Designing a minibinder against a Tenebrioninae DUF4806 protein

A phenylalanine stands out on one helix of the target, a DUF4806 domain-containing protein from Tenebrioninae. Its ring lies among nonpolar neighbors, with acidic and polar side chains close by.

The target sequence, which may be a single domain of the protein: MLEHLVALSSTILLYVKSMDARLRSLETKDVKQAEDLVMIENRLPIRTIEALQQFEIELAFNEDFKSKFASYIKVIGGRHGKDNINRILKRVYSNELGVKCSWLGQRQNYRVCDLLNIKLVKDEVLKVHGLKELDFESYASEWFRLSKLRLQREEGPKE

The starting binder, 94 residues long: SKKEEWKKEVKKLAQEHLKVAKKPNTKETRKKLLEILAKLLRLAAKVLGEEQEDAEEAIEYFYGKFLDSESEKDFIMLKEVIYHVIMTIYRALN

In silico complex, binder last:
């Protein structure tokens, strides 16, 4: 009888330790996700072409960074495809950078259509909203074309 | 495989570039960037099937133009050249 109680006690203790480890694992996972999103947010918006190129190198050669950016894009969302694109691009590109960019590199602007960050945005928005590629291209191109207007609105009217 | 070895090499050089590119425009920094660029140009020639002699000629050109130039525009241009070579190799391998 005493041996069975000791054995049962040990079994219950192992079970409780297993449950406690699972609870700590869940808590650690939640904290890590929040830290990952904050890390990406601290890099954004991208303000210069040099920073954009550094961001692109990270996306190309750092799978953890790419995964974190993809997760960040996913949580932004939007009411529909165009809204989702606008919300994402607003967080990724400053208006100062946007005025130096264009979809195909028109008027000596920095060409963005082939960038890895744009491809990741396209992949998510097409998946979630069922957009056609031409619709994505039209909406994203428009967002860059309007960057000068948005920058002017940031600066506000006179004093 | 050769392709996997080349992928590892370009990854290593890209990570080195990210670290060095943050440093101020000094001759030591420009020397390190040019060393990275030289290795990238030799790798690009292998990946794209170009002659190694053509890579060496390009390397000499970039050293002549950038090593002793204190111009901020030249420093930015050197970093942009390195970026474009990195991404050209990346696209060729992926």

All structures and effects described here come from computation, and none from experiment.

The ring belongs to the target's Phe61. Val10, Lys11 and Ala14 of the binder's first helix rest against it, as do Ile86 and Tyr90 of the fourth. The binder's Leu18, Tyr83 and Met87 cover more of the same target helix, and its Lys79 forms a salt bridge with the target's Glu50. Every mutation below is in the binder, and each mutant is compared with the baseline, the best design up to that point.

1. What happens when Leu18 goes to His and Ile86 to Met? The pair is predicted to impair binding. Leu18 lies against the target's Gln54, Ile57 and Glu58, whereas histidine keeps only Glu58, to which it hydrogen-bonds. Met86 adds the target's Ile57 to its contact with Phe61, but the binder's Lys11 loses that ring. The new hydrogen bond may be poor compensation for the lost nonpolar packing.

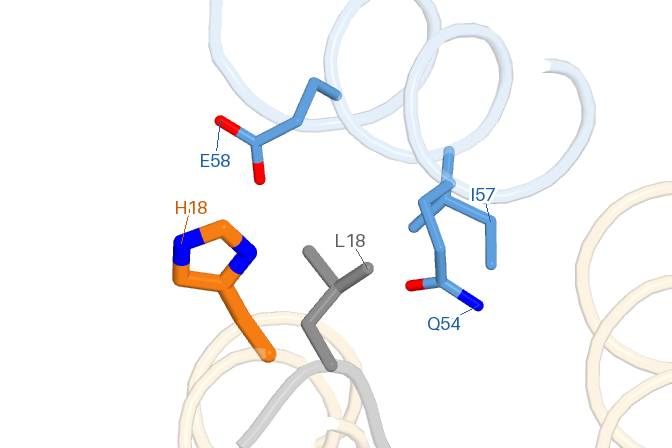
Leu18 to His beside the target's Gln54, Ile57 and Glu58, with the old side chain in gray, the new one in orange and target residues in blue. The close-ups each come from a single predicted structure, whose polar contacts are dashed; a bond that most other predictions lack is treated as absent in the text.

2. How do Tyr83 to Phe and Tyr90 to Phe fare? Removing both hydroxyls is predicted to impair binding. Ring 83 still meets the target's Gln53, Glu56 and Ile57, and ring 90 its Ala60, Phe61 and Leu116. These unchanged contacts do not explain the loss, though a hydroxyl may suit a ring edge near water or polar groups.

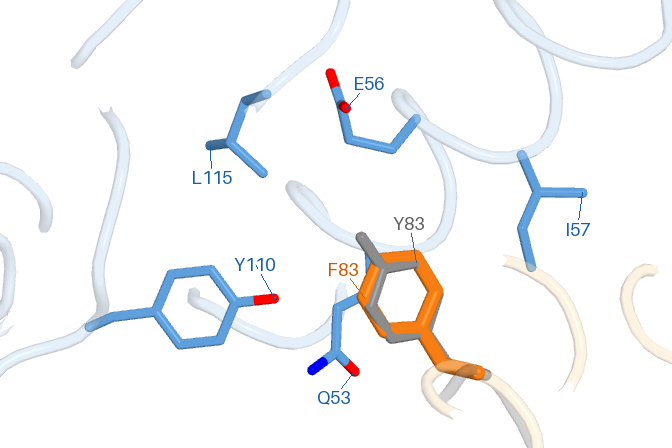
Tyr83 to Phe, with the target's Gln53, Glu56, Ile57, Tyr110 and Leu115.

3. What if Tyr83 to Phe comes with Ile86 to Val? This mutant is predicted to impair binding. Both positions keep their target partners, with the shorter valine still on Phe61, but the binder shifts its pose. Tyr83 to Phe is shared with the previous mutant, which casts suspicion on it without isolating it.

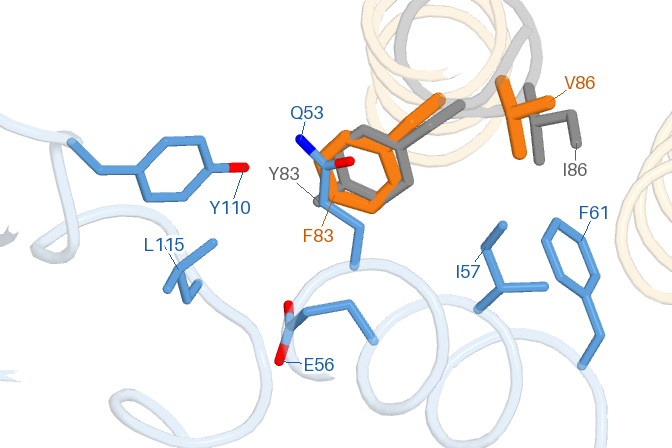
Tyr83 to Phe and Ile86 to Val, with target residues including Gln53, Glu56, Ile57 and Phe61.

4. What comes of Val10 to Leu and His84 to Arg? Predicted binding stays about the same. Leucine sits against the target's Phe61 as valine does. His84 only grazes the target's Gln53 and Tyr110, and arginine only Tyr110. Elsewhere the binder's Lys79 gains packing against Glu50 while its Met87 loses Ala60, changes that may offset each other.

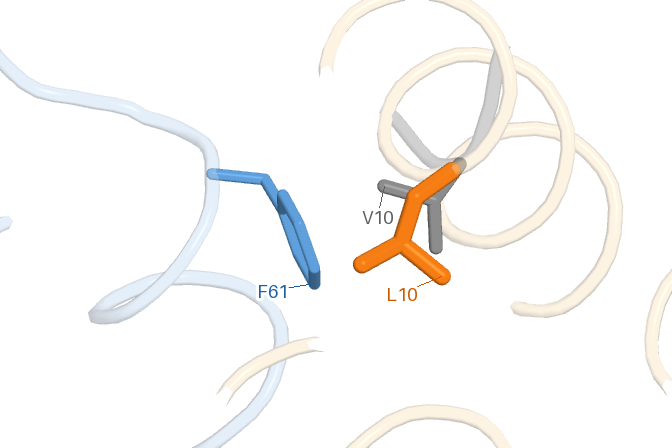
Val10 to Leu next to the target's Phe61.

5. What do Lys46 to Glu and Arg91 to Tyr do? Together they are predicted to improve binding, and both enter the baseline. Position 46 has no lasting target contact with either charge. Arg91 has none either, but tyrosine brushes the target's Asp114 and Leu116, and the binder's Lys79 gains packing against Glu50. A ring with a polar tip plausibly suits this mixed loop, although the credit cannot be divided.

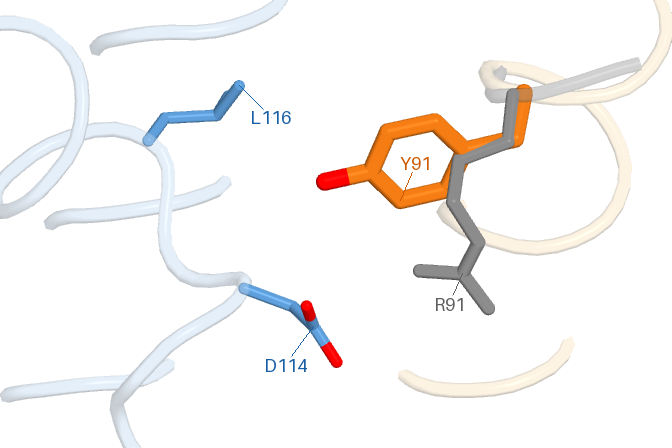
Arg91 to Tyr near the target's Asp114 and Leu116.

6. How does the binder respond to Ala14 to Val and Glu80 to Val? They are predicted to impair binding severely. In the baseline, Ala14 touches the target's Phe61, and Glu80 lightly meets its Ile49 and Gln53. The mutant cannot be placed reliably, so its contacts are unknown. A branched side chain may crowd the phenylalanine where a methyl group fits.

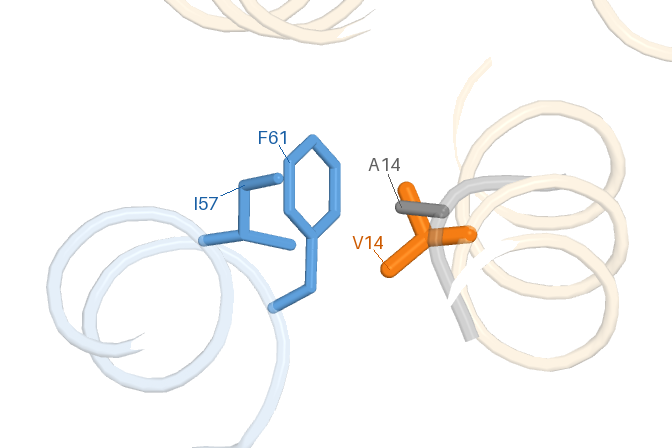
Ala14 to Val, with the target's Ile57 and Phe61.

7. What follows from Tyr83 to Trp and Tyr91 to Glu? A large impairment of binding is predicted, and no dependable complex emerges. Tryptophan may be too bulky for the tyrosine's place along the target's Gln53, Glu56 and Ile57. Glutamate at 91 would also bring a negative charge near the target's Asp114.

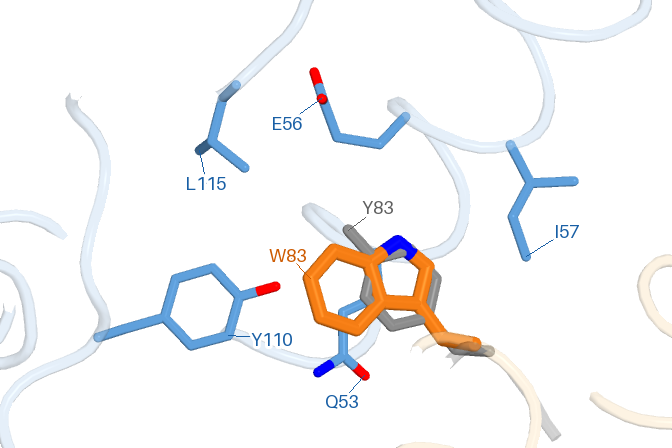
Tyr83 to Trp among the target's Gln53, Glu56, Ile57, Tyr110 and Leu115.

8. Where do Glu80 to Tyr and Tyr91 to Lys lead? They are predicted to impair binding. Tyr80 turns a faint touch on the target's Ile49 and Gln53 into real packing, but Lys91 gives up the contact with Asp114 and Leu116. Like the original arginine, lysine finds no steady partner, which suggests that this position prefers a ring to a positive charge.

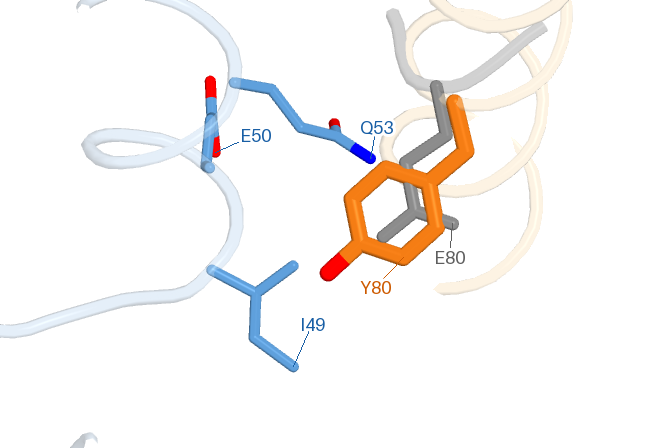
Glu80 to Tyr beside the target's Ile49, Glu50 and Gln53.

9. What about Ala14 to Phe with Tyr90 to Phe? The combination is predicted to impair binding greatly and leaves the binder's placement uncertain. Both original residues touch the target's Phe61. Phe90 keeps its contacts in mutant 2, so the much larger residue at 14 is the likelier cause of the disruption.

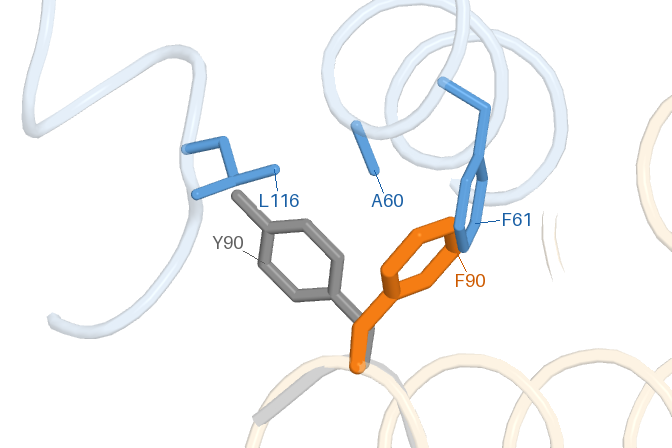
Tyr90 to Phe, overlaid on the baseline pose, with the target's Ala60, Phe61 and Leu116.

10. What is the effect of Gln15 to Phe and His17 to Tyr? The two are predicted to improve binding and are carried forward. Gln15 only skims the target's Phe61, while phenylalanine settles against Phe61 and Asn62. Tyr17 likewise firms up histidine's slight contact with the target's Ile57. Both probably bury more nonpolar surface beside the existing interface.

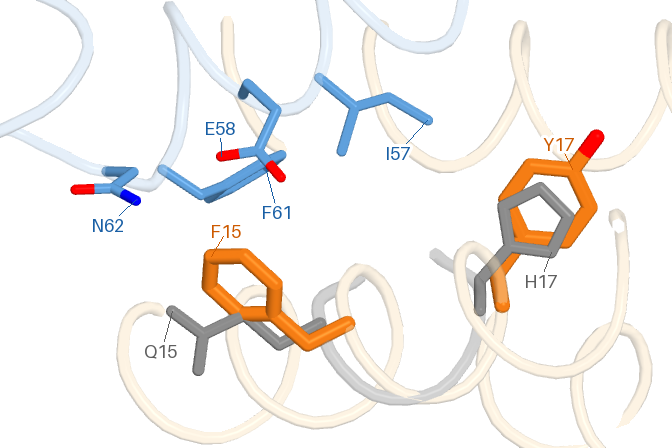
Gln15 to Phe and His17 to Tyr, with the target's Ile57, Glu58, Phe61 and Asn62.

11. How do Lys11 to Met and Tyr83 to Glu turn out? Binding is predicted to be heavily impaired, with no trustworthy pose. Methionine could in principle mimic the lysine's carbon chain against the target's Phe61. Glutamate seems the harsher change, since it takes a ring off the target's Ile57 and puts an acid near Glu56.

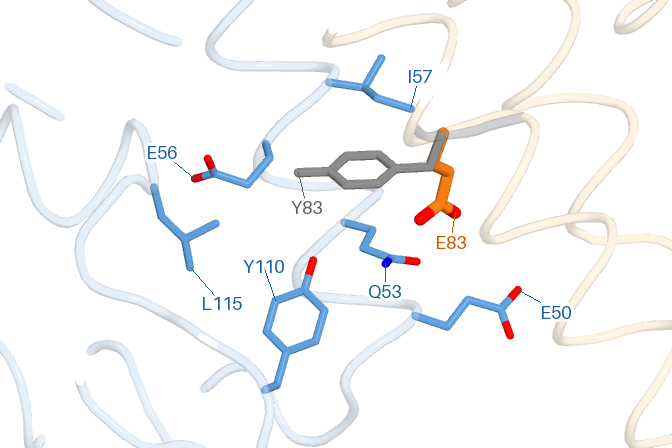
Tyr83 to Glu, overlaid on the baseline pose, with target residues including Gln53, Glu56 and Ile57.

12. What results from Val10 to Met and Met87 to Thr? This pair is predicted to impair binding sharply. Met10 stays on the target's Phe61, and the binder's Ile86 gains Ile57, but the short threonine loses the hold that Met87 has on Ala60. That gap may contribute, yet mutant 4 loses the same contact at no net cost, so it is an incomplete explanation.

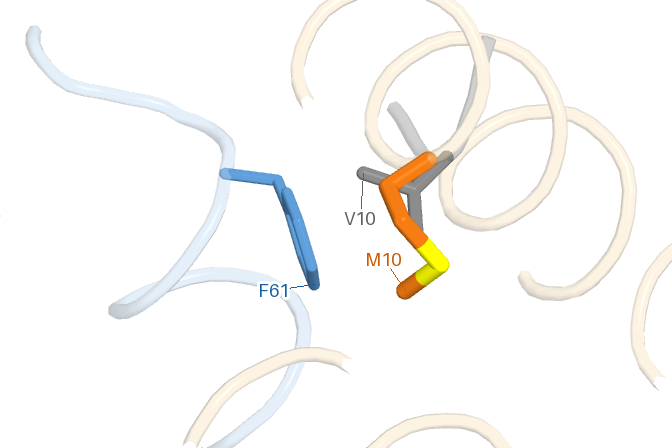
Val10 to Met against the target's Phe61.

13. What happens with Lys11 to Tyr and Met87 to Trp? They are predicted to impair binding by a wide margin, and the model finds no convincing arrangement. Flexible chains that lie on the target's Phe61 and Ala60, respectively, give way to rigid rings, either of which may be hard to accommodate.

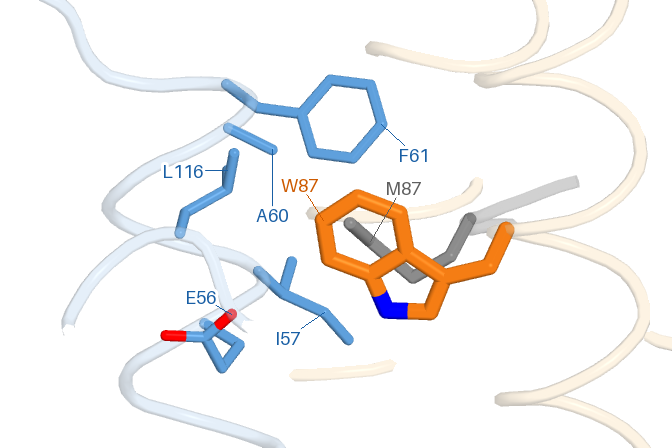
Met87 to Trp, with the target's Glu56, Ile57, Ala60, Phe61 and Leu116.

14. And with Lys11 to Trp and Ala14 to Lys? The predicted impairment of binding is severe, with the docking left unresolved. Both mutations add bulk where the binder meets the target's Phe61. Valine, phenylalanine and lysine at 14 all accompany this result, which points to a tight space, although each comes with a second mutation.

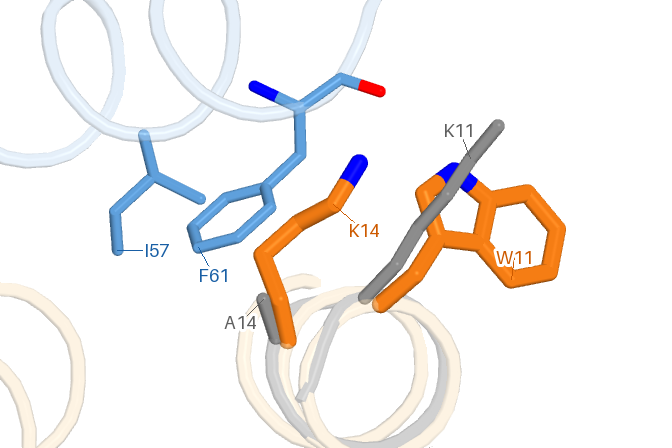
Ala14 to Lys and Lys11 to Trp, overlaid on the baseline pose, with the target's Ile57 and Phe61.

15. How do Leu18 to Met and Glu80 to Ile compare with the baseline? They are predicted to impair binding drastically. Met18 retains the target's Gln54, Ile57 and Glu58, while Ile80 keeps a light touch on Gln53 and loses the one on Ile49. Such small differences in contact do not account for the drop.

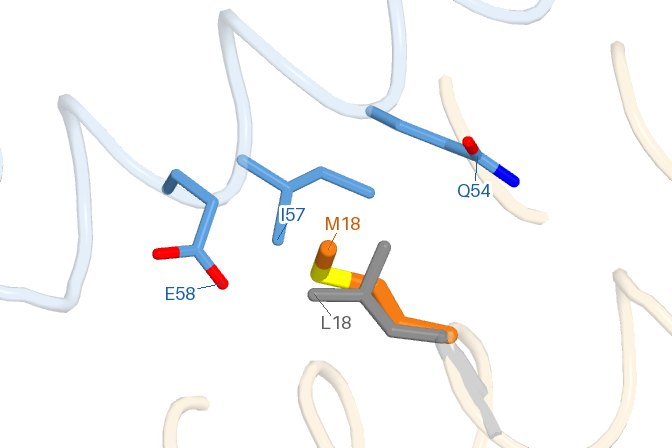
Leu18 to Met beside the target's Gln54, Ile57 and Glu58.

16. What do Lys11 to Arg and Tyr91 to Trp bring? They leave predicted binding essentially unchanged, and neither is kept. Arg11 stays against the target's Phe61 and adds a hydrogen bond to its backbone. In the current baseline, Tyr91 rests on the target's Leu116 and hydrogen-bonds to the backbone of Asp114. Tryptophan keeps Leu116 but trades that bond for contact with Lys119, so gains and losses may balance.

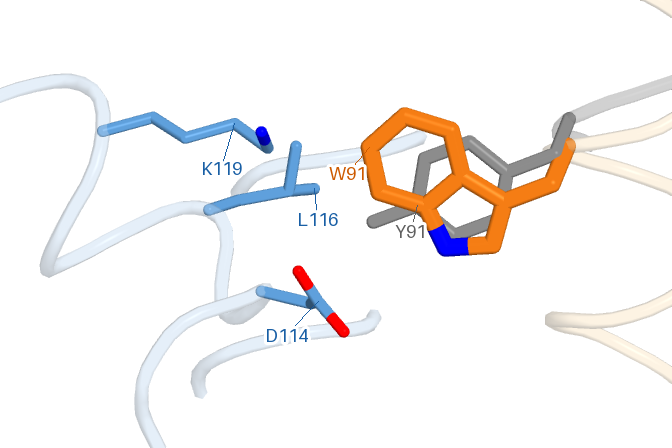
Tyr91 to Trp, with the target's Asp114, Leu116 and Lys119.

17. What happens when Phe15 goes to Met and Glu80 to Ser? The mutant is predicted to improve binding and becomes the baseline. Methionine only brushes the target's Glu58 and Phe61, replacing firmer contact with Phe61 and Asn62. Ser80 grazes the target's Gln53 but no longer Ile49, and the binder's Ile86 gains Ile57. The contacts offer no clear explanation. Serine may help by removing a charge near the acidic target helix without adding the bulk of valine, isoleucine or tyrosine.

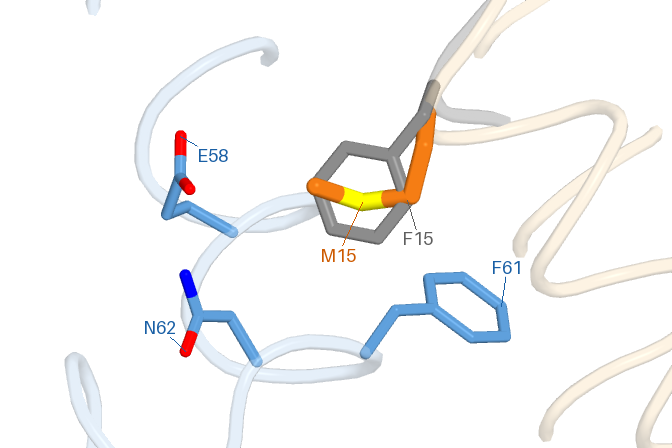
Phe15 to Met near the target's Glu58, Phe61 and Asn62.

This last mutant is the best design overall, with a confidently modelled interface and predicted binding far better than at the start. It carries Gln15 to Met, His17 to Tyr, Lys46 to Glu, Glu80 to Ser and Arg91 to Tyr.

Its sequence: SKKEEWKKEVKKLAMEYLKVAKKPNTKETRKKLLEILAKLLRLAAEVLGEEQEDAEEAIEYFYGKFLDSESEKDFIMLKSVIYHVIMTIYYALN

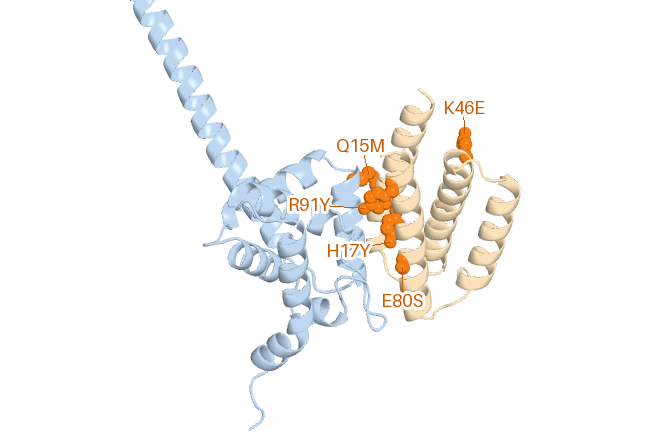
The final complex, with the target in pale blue, the binder in pale orange and the side chains that differ from the start as orange spheres.

What does this target want from a binder? The predictions favor a close, largely nonpolar fit around its Phe61 and Ile57. On the binder's first helix, that means valine or leucine at 10, lysine or arginine at 11, a small alanine at 14, tyrosine at 17 and leucine at 18. On the fourth, it means Lys79 paired with the target's Glu50, tyrosines at 83 and 90, isoleucine at 86 and methionine at 87. At the rim, they favor methionine at 15, serine at 80 and an aromatic ring at 91.

The predictions argue against enlarging Ala14, replacing Tyr83 or Met87, and placing rings at 11, bulky nonpolar residues at 80 or charges at 91. Because every mutant carries a pair of mutations, these preferences remain inferences about each individual position.